# A nanobody against an archaeal plasmid stabilization protein

The starting design is a nanobody that lays its CDR loops across a largely helical face of a plasmid stabilization protein from a Candidatus Diapherotrites archaeon.

Target: MVYEIEYSSRARRELKKLDKSIAMQVLKGVEKIAEKPFLAKPLSNVFKNKRSEHTGKYRVVFSIKGNTIIIAKIEHRKKAYRKP

Starting nanobody: EVQLVESGGGLVQPGGSLRLSCAASGREFYLHIMAWFRQAPGQEREFVAGINSFGTRILYADSVRGRFTNSRDNSKNTLYLQMNSLRAEDTAVYYCAAKDVLYGSSSTTFEGYDYWGQGTLVTVSS

Modelled complex:
Amino acid sequence: MVYEIEYSSRARRELKKLDKSIAMQVLKGVEKIAEKPFLAKPLSNVFKNKRSEHTGKYRVVFSIKGNTIIIAKIEHRKKAYRKP
Amino acid sequence: EVQLVESGGGLVQPGGSLRLSCAASGREFYLHIMAWFRQAPGQEREFVAGINSFGTRILYADSVRGRFTNSRDNSKNTLYLQMNSLRAEDTAVYYCAAKDVLYGSSSTTFEGYDYWGQGTLVTVSS
Repeated sequence: MVYEIEYSSRARRELKKLDKSIAMQVLKGVEKIAEKPFLAKPLSNVFKNKRSEHTGKYRVVFSIKGNTIIIAKIEHRKKAYRKP
Repeated sequence: EVQLVESGGGLVQPGGSLRLSCAASGREFYLHIMAWFRQAPGQEREFVAGINSFGTRILYADSVRGRFTNSRDNSKNTLYLQMNSLRAEDTAVYYCAAKDVLYGSSSTTFEGYDYWGQGTLVTVSS
């Protein structure tokens, strides 16, 4: 099964903000996800349809819909430290 | 904005080989899926081969699988098509095409591609 890859508008905006080298690293990670998307862990018990995988310092959150992987967001792993 | 220029076409005997090149200029080559399409006289443009941003996922039309090799060199902003074991039915104008990896859902139809070269003619004849 060959998966098509779609990017949400959020994921596209996040990618466009990244330096070239980091954007390339994230894009390579997305291609690896598309090879075996079910190897990625579910995001949580609450968000059962979402999965995540990391690529370098970034986490890629995605869902699988039929033959399509939908990249929902890309976030910096260390920014989970950010608090109100 | 991406500009594409193909080269390497010519006349070759059946069973022979050619290597096509597509030089890209403009924005962010690495953000583009690239493809080769071809068009014979009286025919519609057909997909030949596609390649993702990094050369790690490559698709071929059934008619060329095993004979053609699609590759890219992102340091040179160049796409290549090595064509081996050429047949008369491979005679066509070959086009280089590009689309932004972040947009669109199809890599095998010509409507999915935003940027096109002018084409290079390949003639396979004895």

Numbering runs sequentially along each chain, not by an antibody scheme. In CDR1, Y30 rests on target K20 and M24. In CDR2, F54 covers target M24, L27 and K28, while N52 and R57 engage target E31. In CDR3, V101 meets target L27, and L102 and Y103 lie against target R12 and K16. All structures and binding effects here are model predictions, not experimental findings.

## CDR2 and the target's E31

Binder N52 hydrogen-bonds to target E31 and packs against it. The predicted outcome of N52S is a gain of affinity. Serine keeps the bond without the packing, so a smaller donor probably fits more easily beside the carboxylate. This variant becomes the current lead.

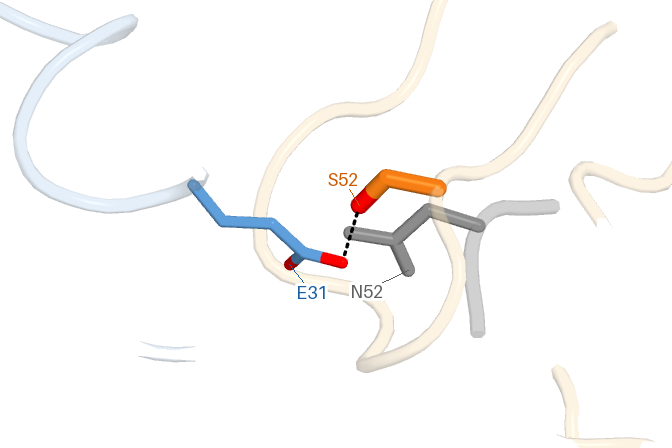
N52S beside target E31, with the old side chain gray, the new one orange and target residues blue. The close-ups each come from a single predicted structure, whose polar contacts are dashed; the description keeps to bonds found in a majority of the models.

Binder G55 only grazes target E31. One would expect G55K to bind about as tightly as the current lead. The lysine also just brushes E31, forming no salt bridge, and glycine stays.

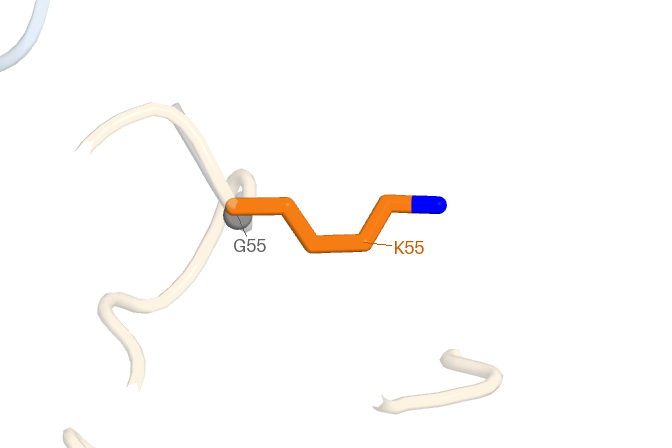
G55K, with no target residue close enough to be drawn.

S52N and S53K together alter two binder residues bonded to target E31, S52 through its side chain and S53 through its backbone. The computed consequence is greatly weakened binding. No reliable pose emerges, so there are no contacts to read, and the pair is dropped.

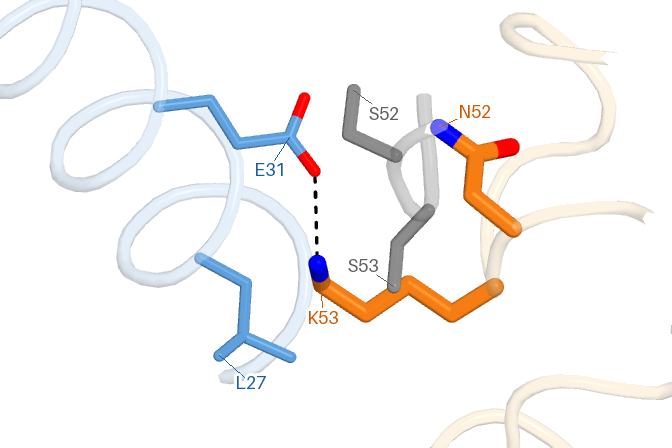
S52N and S53K with target L27 and E31.

## Around the target's L27

V101F enlarges a binder residue that, in the current lead, lightly touches target Y7 and L27. The prediction is a large loss of affinity. The model cannot place this variant convincingly; perhaps the ring has no room.

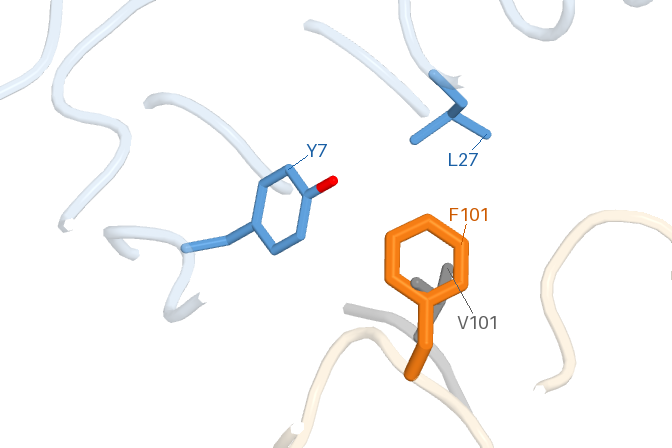
V101F with target Y7 and L27.

Binder F54 lies across target M24, L27, K28 and E31, with a backbone hydrogen bond to E31. One would expect F54M to bind more tightly. Methionine keeps these contacts, and binder S53 and T56 gain hydrogen bonds to E31. A flexible hydrophobic chain probably lets the loop settle against the helix better than a rigid ring does. The current lead now carries S52 and M54.

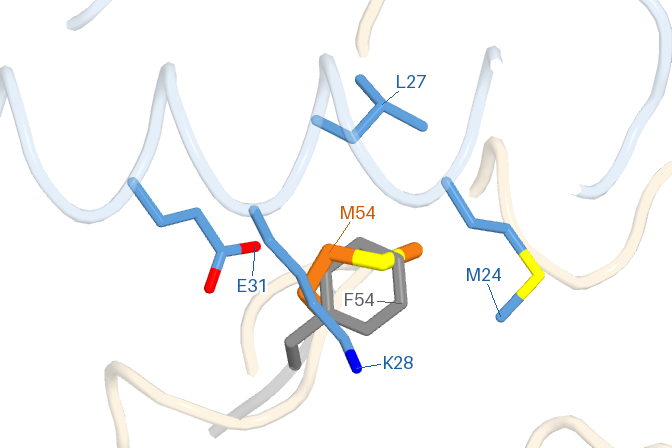
F54M with target M24, L27, K28 and E31.

The next variant combines S52D, at a hydrogen bond to target E31, with V101G, at the light contact with target Y7 and L27. The predicted consequence is weakened binding. D52 puts a negative charge beside E31, G101 grazes only Y7, and binder S53 and Y103 each lose a hydrogen bond. Repulsion is a plausible cause, though glycine may also loosen CDR3. Neither is kept.

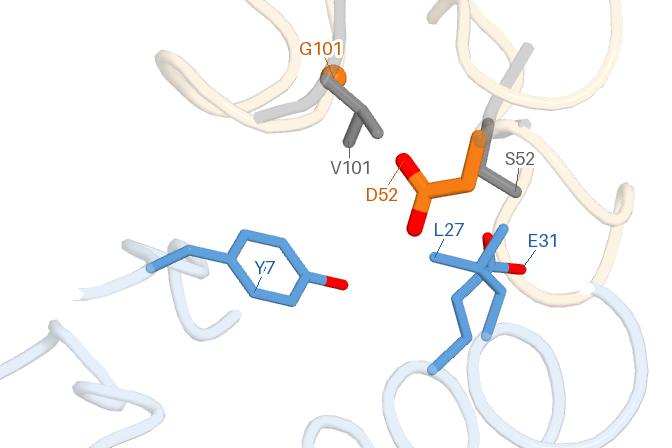
S52D and V101G with target Y7, L27 and E31.

Binder Y30 packs against target K20, M24 and L27. For Y30F, the prediction is essentially no change in affinity. Phenylalanine holds those contacts and adds target A23, suggesting that the hydroxyl contributes little. Tyrosine stays.

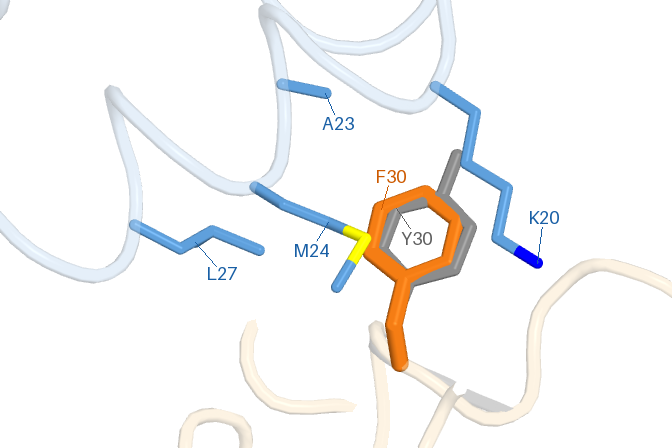
Y30F with target K20, A23, M24 and L27.

V101A trims the binder valine that skims target Y7 and L27. One would expect this variant to bind about as tightly as the current lead. Alanine brushes only Y7, so valine, which is retained, apparently adds little at a position that tolerates a small residue better than a bulky one.

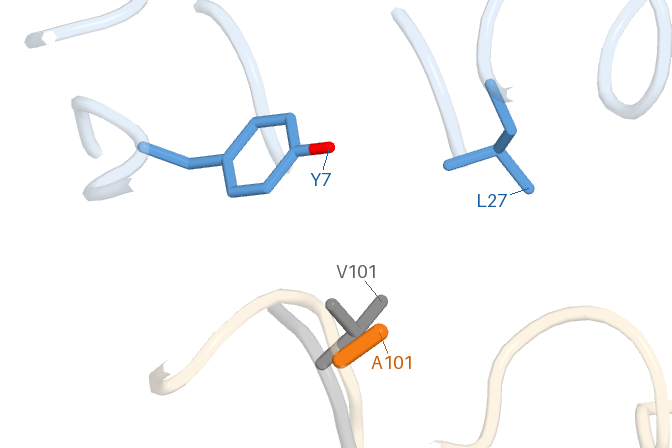
V101A with target Y7 and L27.

## The CDR2 and CDR3 contact patches

M54D and R57I change the binder methionine lying on target M24, L27, K28 and E31, and an arginine now only loosely touching target V2, Y3, E31 and A34. The modelled consequence is greatly weakened binding, with no dependable pose. Aspartate should suit a hydrophobic patch beside E31 poorly, but its effect cannot be separated from that of R57I.

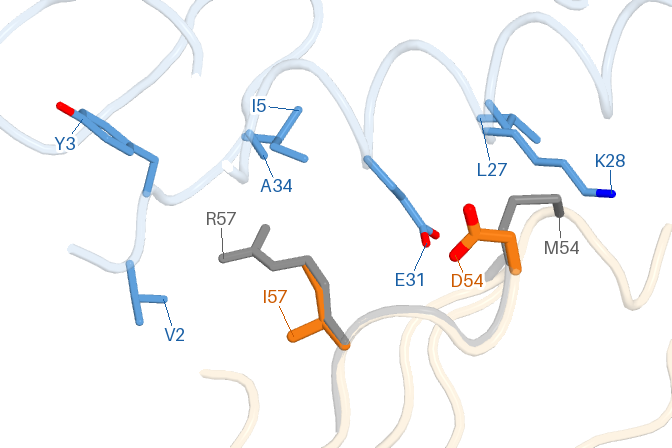
M54D and R57I, laid onto the earlier design's pose, with target V2, Y3, I5, L27, K28, E31 and A34.

Binder L102 sits against target Y7, R12, L15 and K16, and its backbone bonds to R12. The predicted outcome of L102W is little change in affinity. Tryptophan packs on the same residues and binder L31 gains target L15, but the backbone bond goes, as do binder Y103's contacts with R12 and K16. Gains and losses seem to cancel, and leucine stays.

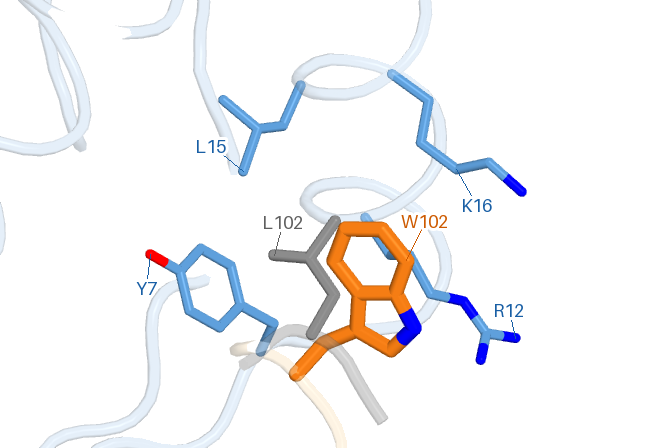
L102W with target Y7, R12, L15 and K16.

M34L alters a binder residue with no steady target contact, while M54F restores the ring over target M24, L27, K28 and E31. One would expect this variant to bind more weakly. L34 makes no steady contact either, and F54 covers the same patch. Although binder S107 gains bonds to target E4, the S53 and T56 bonds to E31 that arrived with methionine disappear. That implicates F54, without excluding a role for L34. Both are discarded.

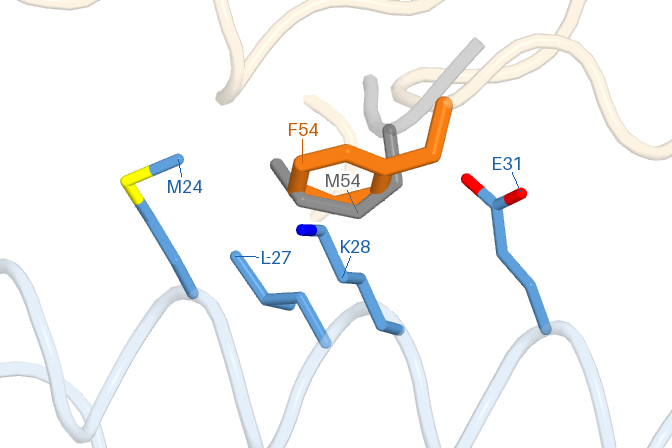
M54F with target M24, L27, K28 and E31.

## The loops along the E31 helix

Binder S53 now bonds to target E31 through both backbone and hydroxyl. The predicted consequence of S53Y is greatly weakened binding. No credible pose is found, and a large ring may simply not fit where serine does.

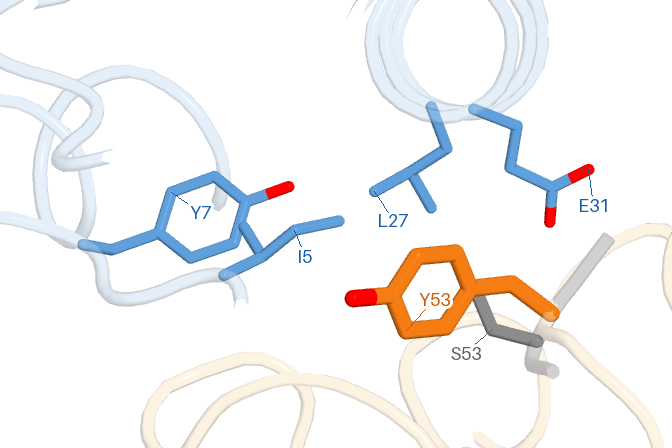
S53Y with target I5, Y7, L27 and E31.

T56K and R57Y replace a binder threonine bonded to target E31 by backbone and side chain, and the arginine skimming target V2, Y3, E31 and A34. The predicted outcome is a loss of affinity. K56 gives up the side-chain bond to E31 but forms a salt bridge with target E35, and Y57 packs on E31, A34 and E35. These favorable-looking contacts do not explain the loss, and the pair is set aside.

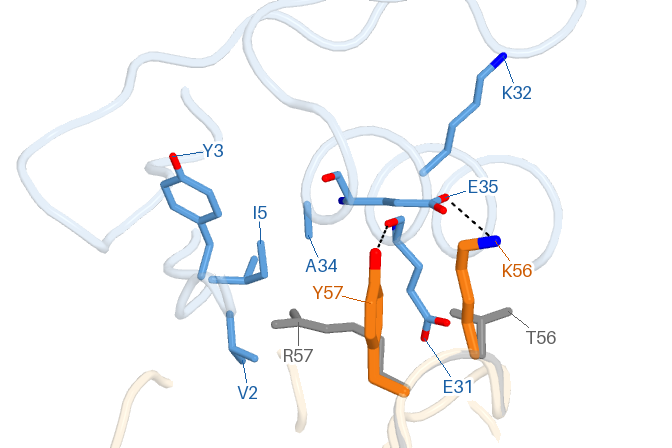
T56K and R57Y with target V2, Y3, I5, E31, K32, A34 and E35.

S53K, this time alone, replaces the binder serine whose hydroxyl and backbone hold target E31. One would expect it to bind more weakly than the current lead. Lysine keeps the backbone bond but lies against target Y7 and L27 without forming a salt bridge. Binder Y30 and L102 lose contacts, which suggests crowding.

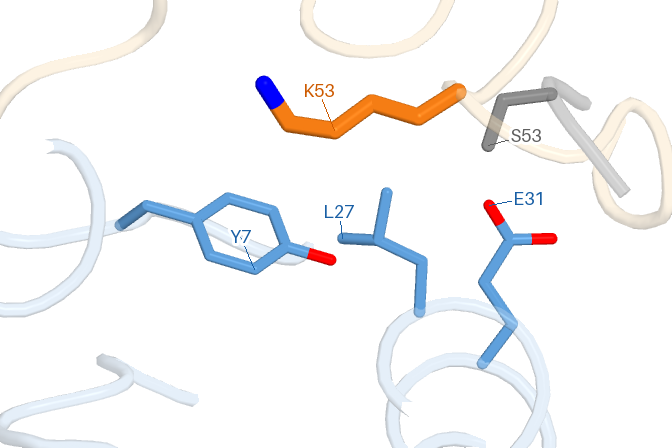
S53K with target Y7, L27 and E31.

S53H puts an imidazole at the same E31-binding position. The computed consequence is weakened binding. Histidine packs on target L27 and keeps only the backbone bond to E31, while binder Y103 loses its bond to target K16. Like tyrosine and lysine, it is probably too large to do serine's job, so S53 stays.

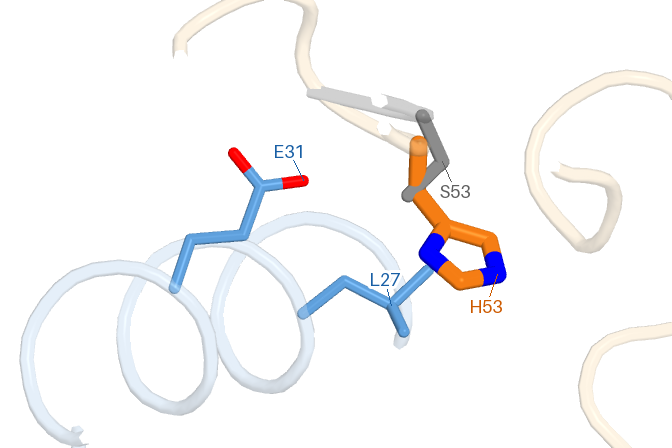
S53H with target L27 and E31.

L31M changes a binder leucine packed on target L27, and T56A removes a binder hydroxyl bonded to target E31. The predicted outcome is a gain of affinity. M31 packs on target L15 instead, while A56 keeps the backbone bond and rests against E31. Better nonpolar fit may be responsible, but neither substitution is tested alone. Both are carried forward.

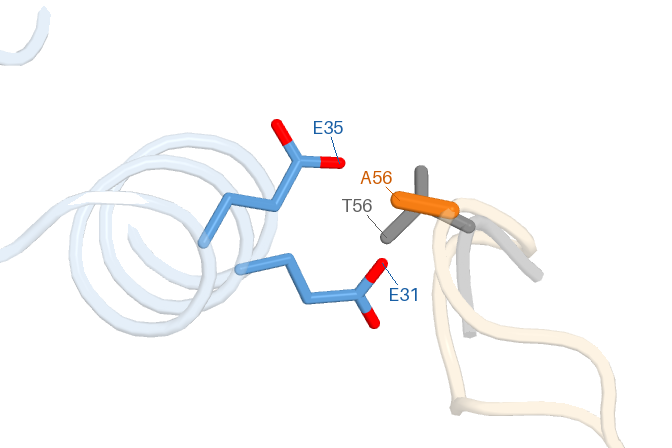
T56A with target E31 and E35.

## What the target wants

This last variant, carrying L31M, N52S, F54M and T56A, is the best overall. It is predicted to bind far better than the start, although its modelled interface is only moderately confident.

Final nanobody: EVQLVESGGGLVQPGGSLRLSCAASGREFYMHIMAWFRQAPGQEREFVAGISSMGARILYADSVRGRFTNSRDNSKNTLYLQMNSLRAEDTAVYYCAAKDVLYGSSSTTFEGYDYWGQGTLVTVSS

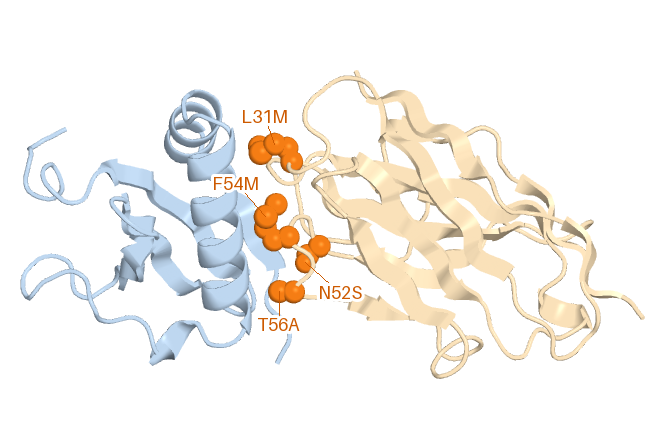
The final complex, target pale blue and binder pale orange, with side chains that differ from the start as orange spheres.

The predictions favor a CDR2 that surrounds target E31 with small hydrogen-bond donors: serines at binder positions 52 and 53, supported by the backbone of 53, 54 and 56. Over target M24 and L27, they favor flexible, hydrophobic methionine at binder position 54, with either aromatic ring tried at 30. Binder M31 and A56 are favored as a pair. Against target Y7, R12 and K16, binder position 102 accepts leucine or tryptophan, and valine or alanine serves at 101.

The clearest things to avoid are larger side chains at binder position 53 and phenylalanine at 101. Acidic residues near target E31 also look unfavorable, though they appear only in double substitutions. None of the lysines introduced around that glutamate comes with a predicted gain, so opposite charge alone seems to be no substitute for fit.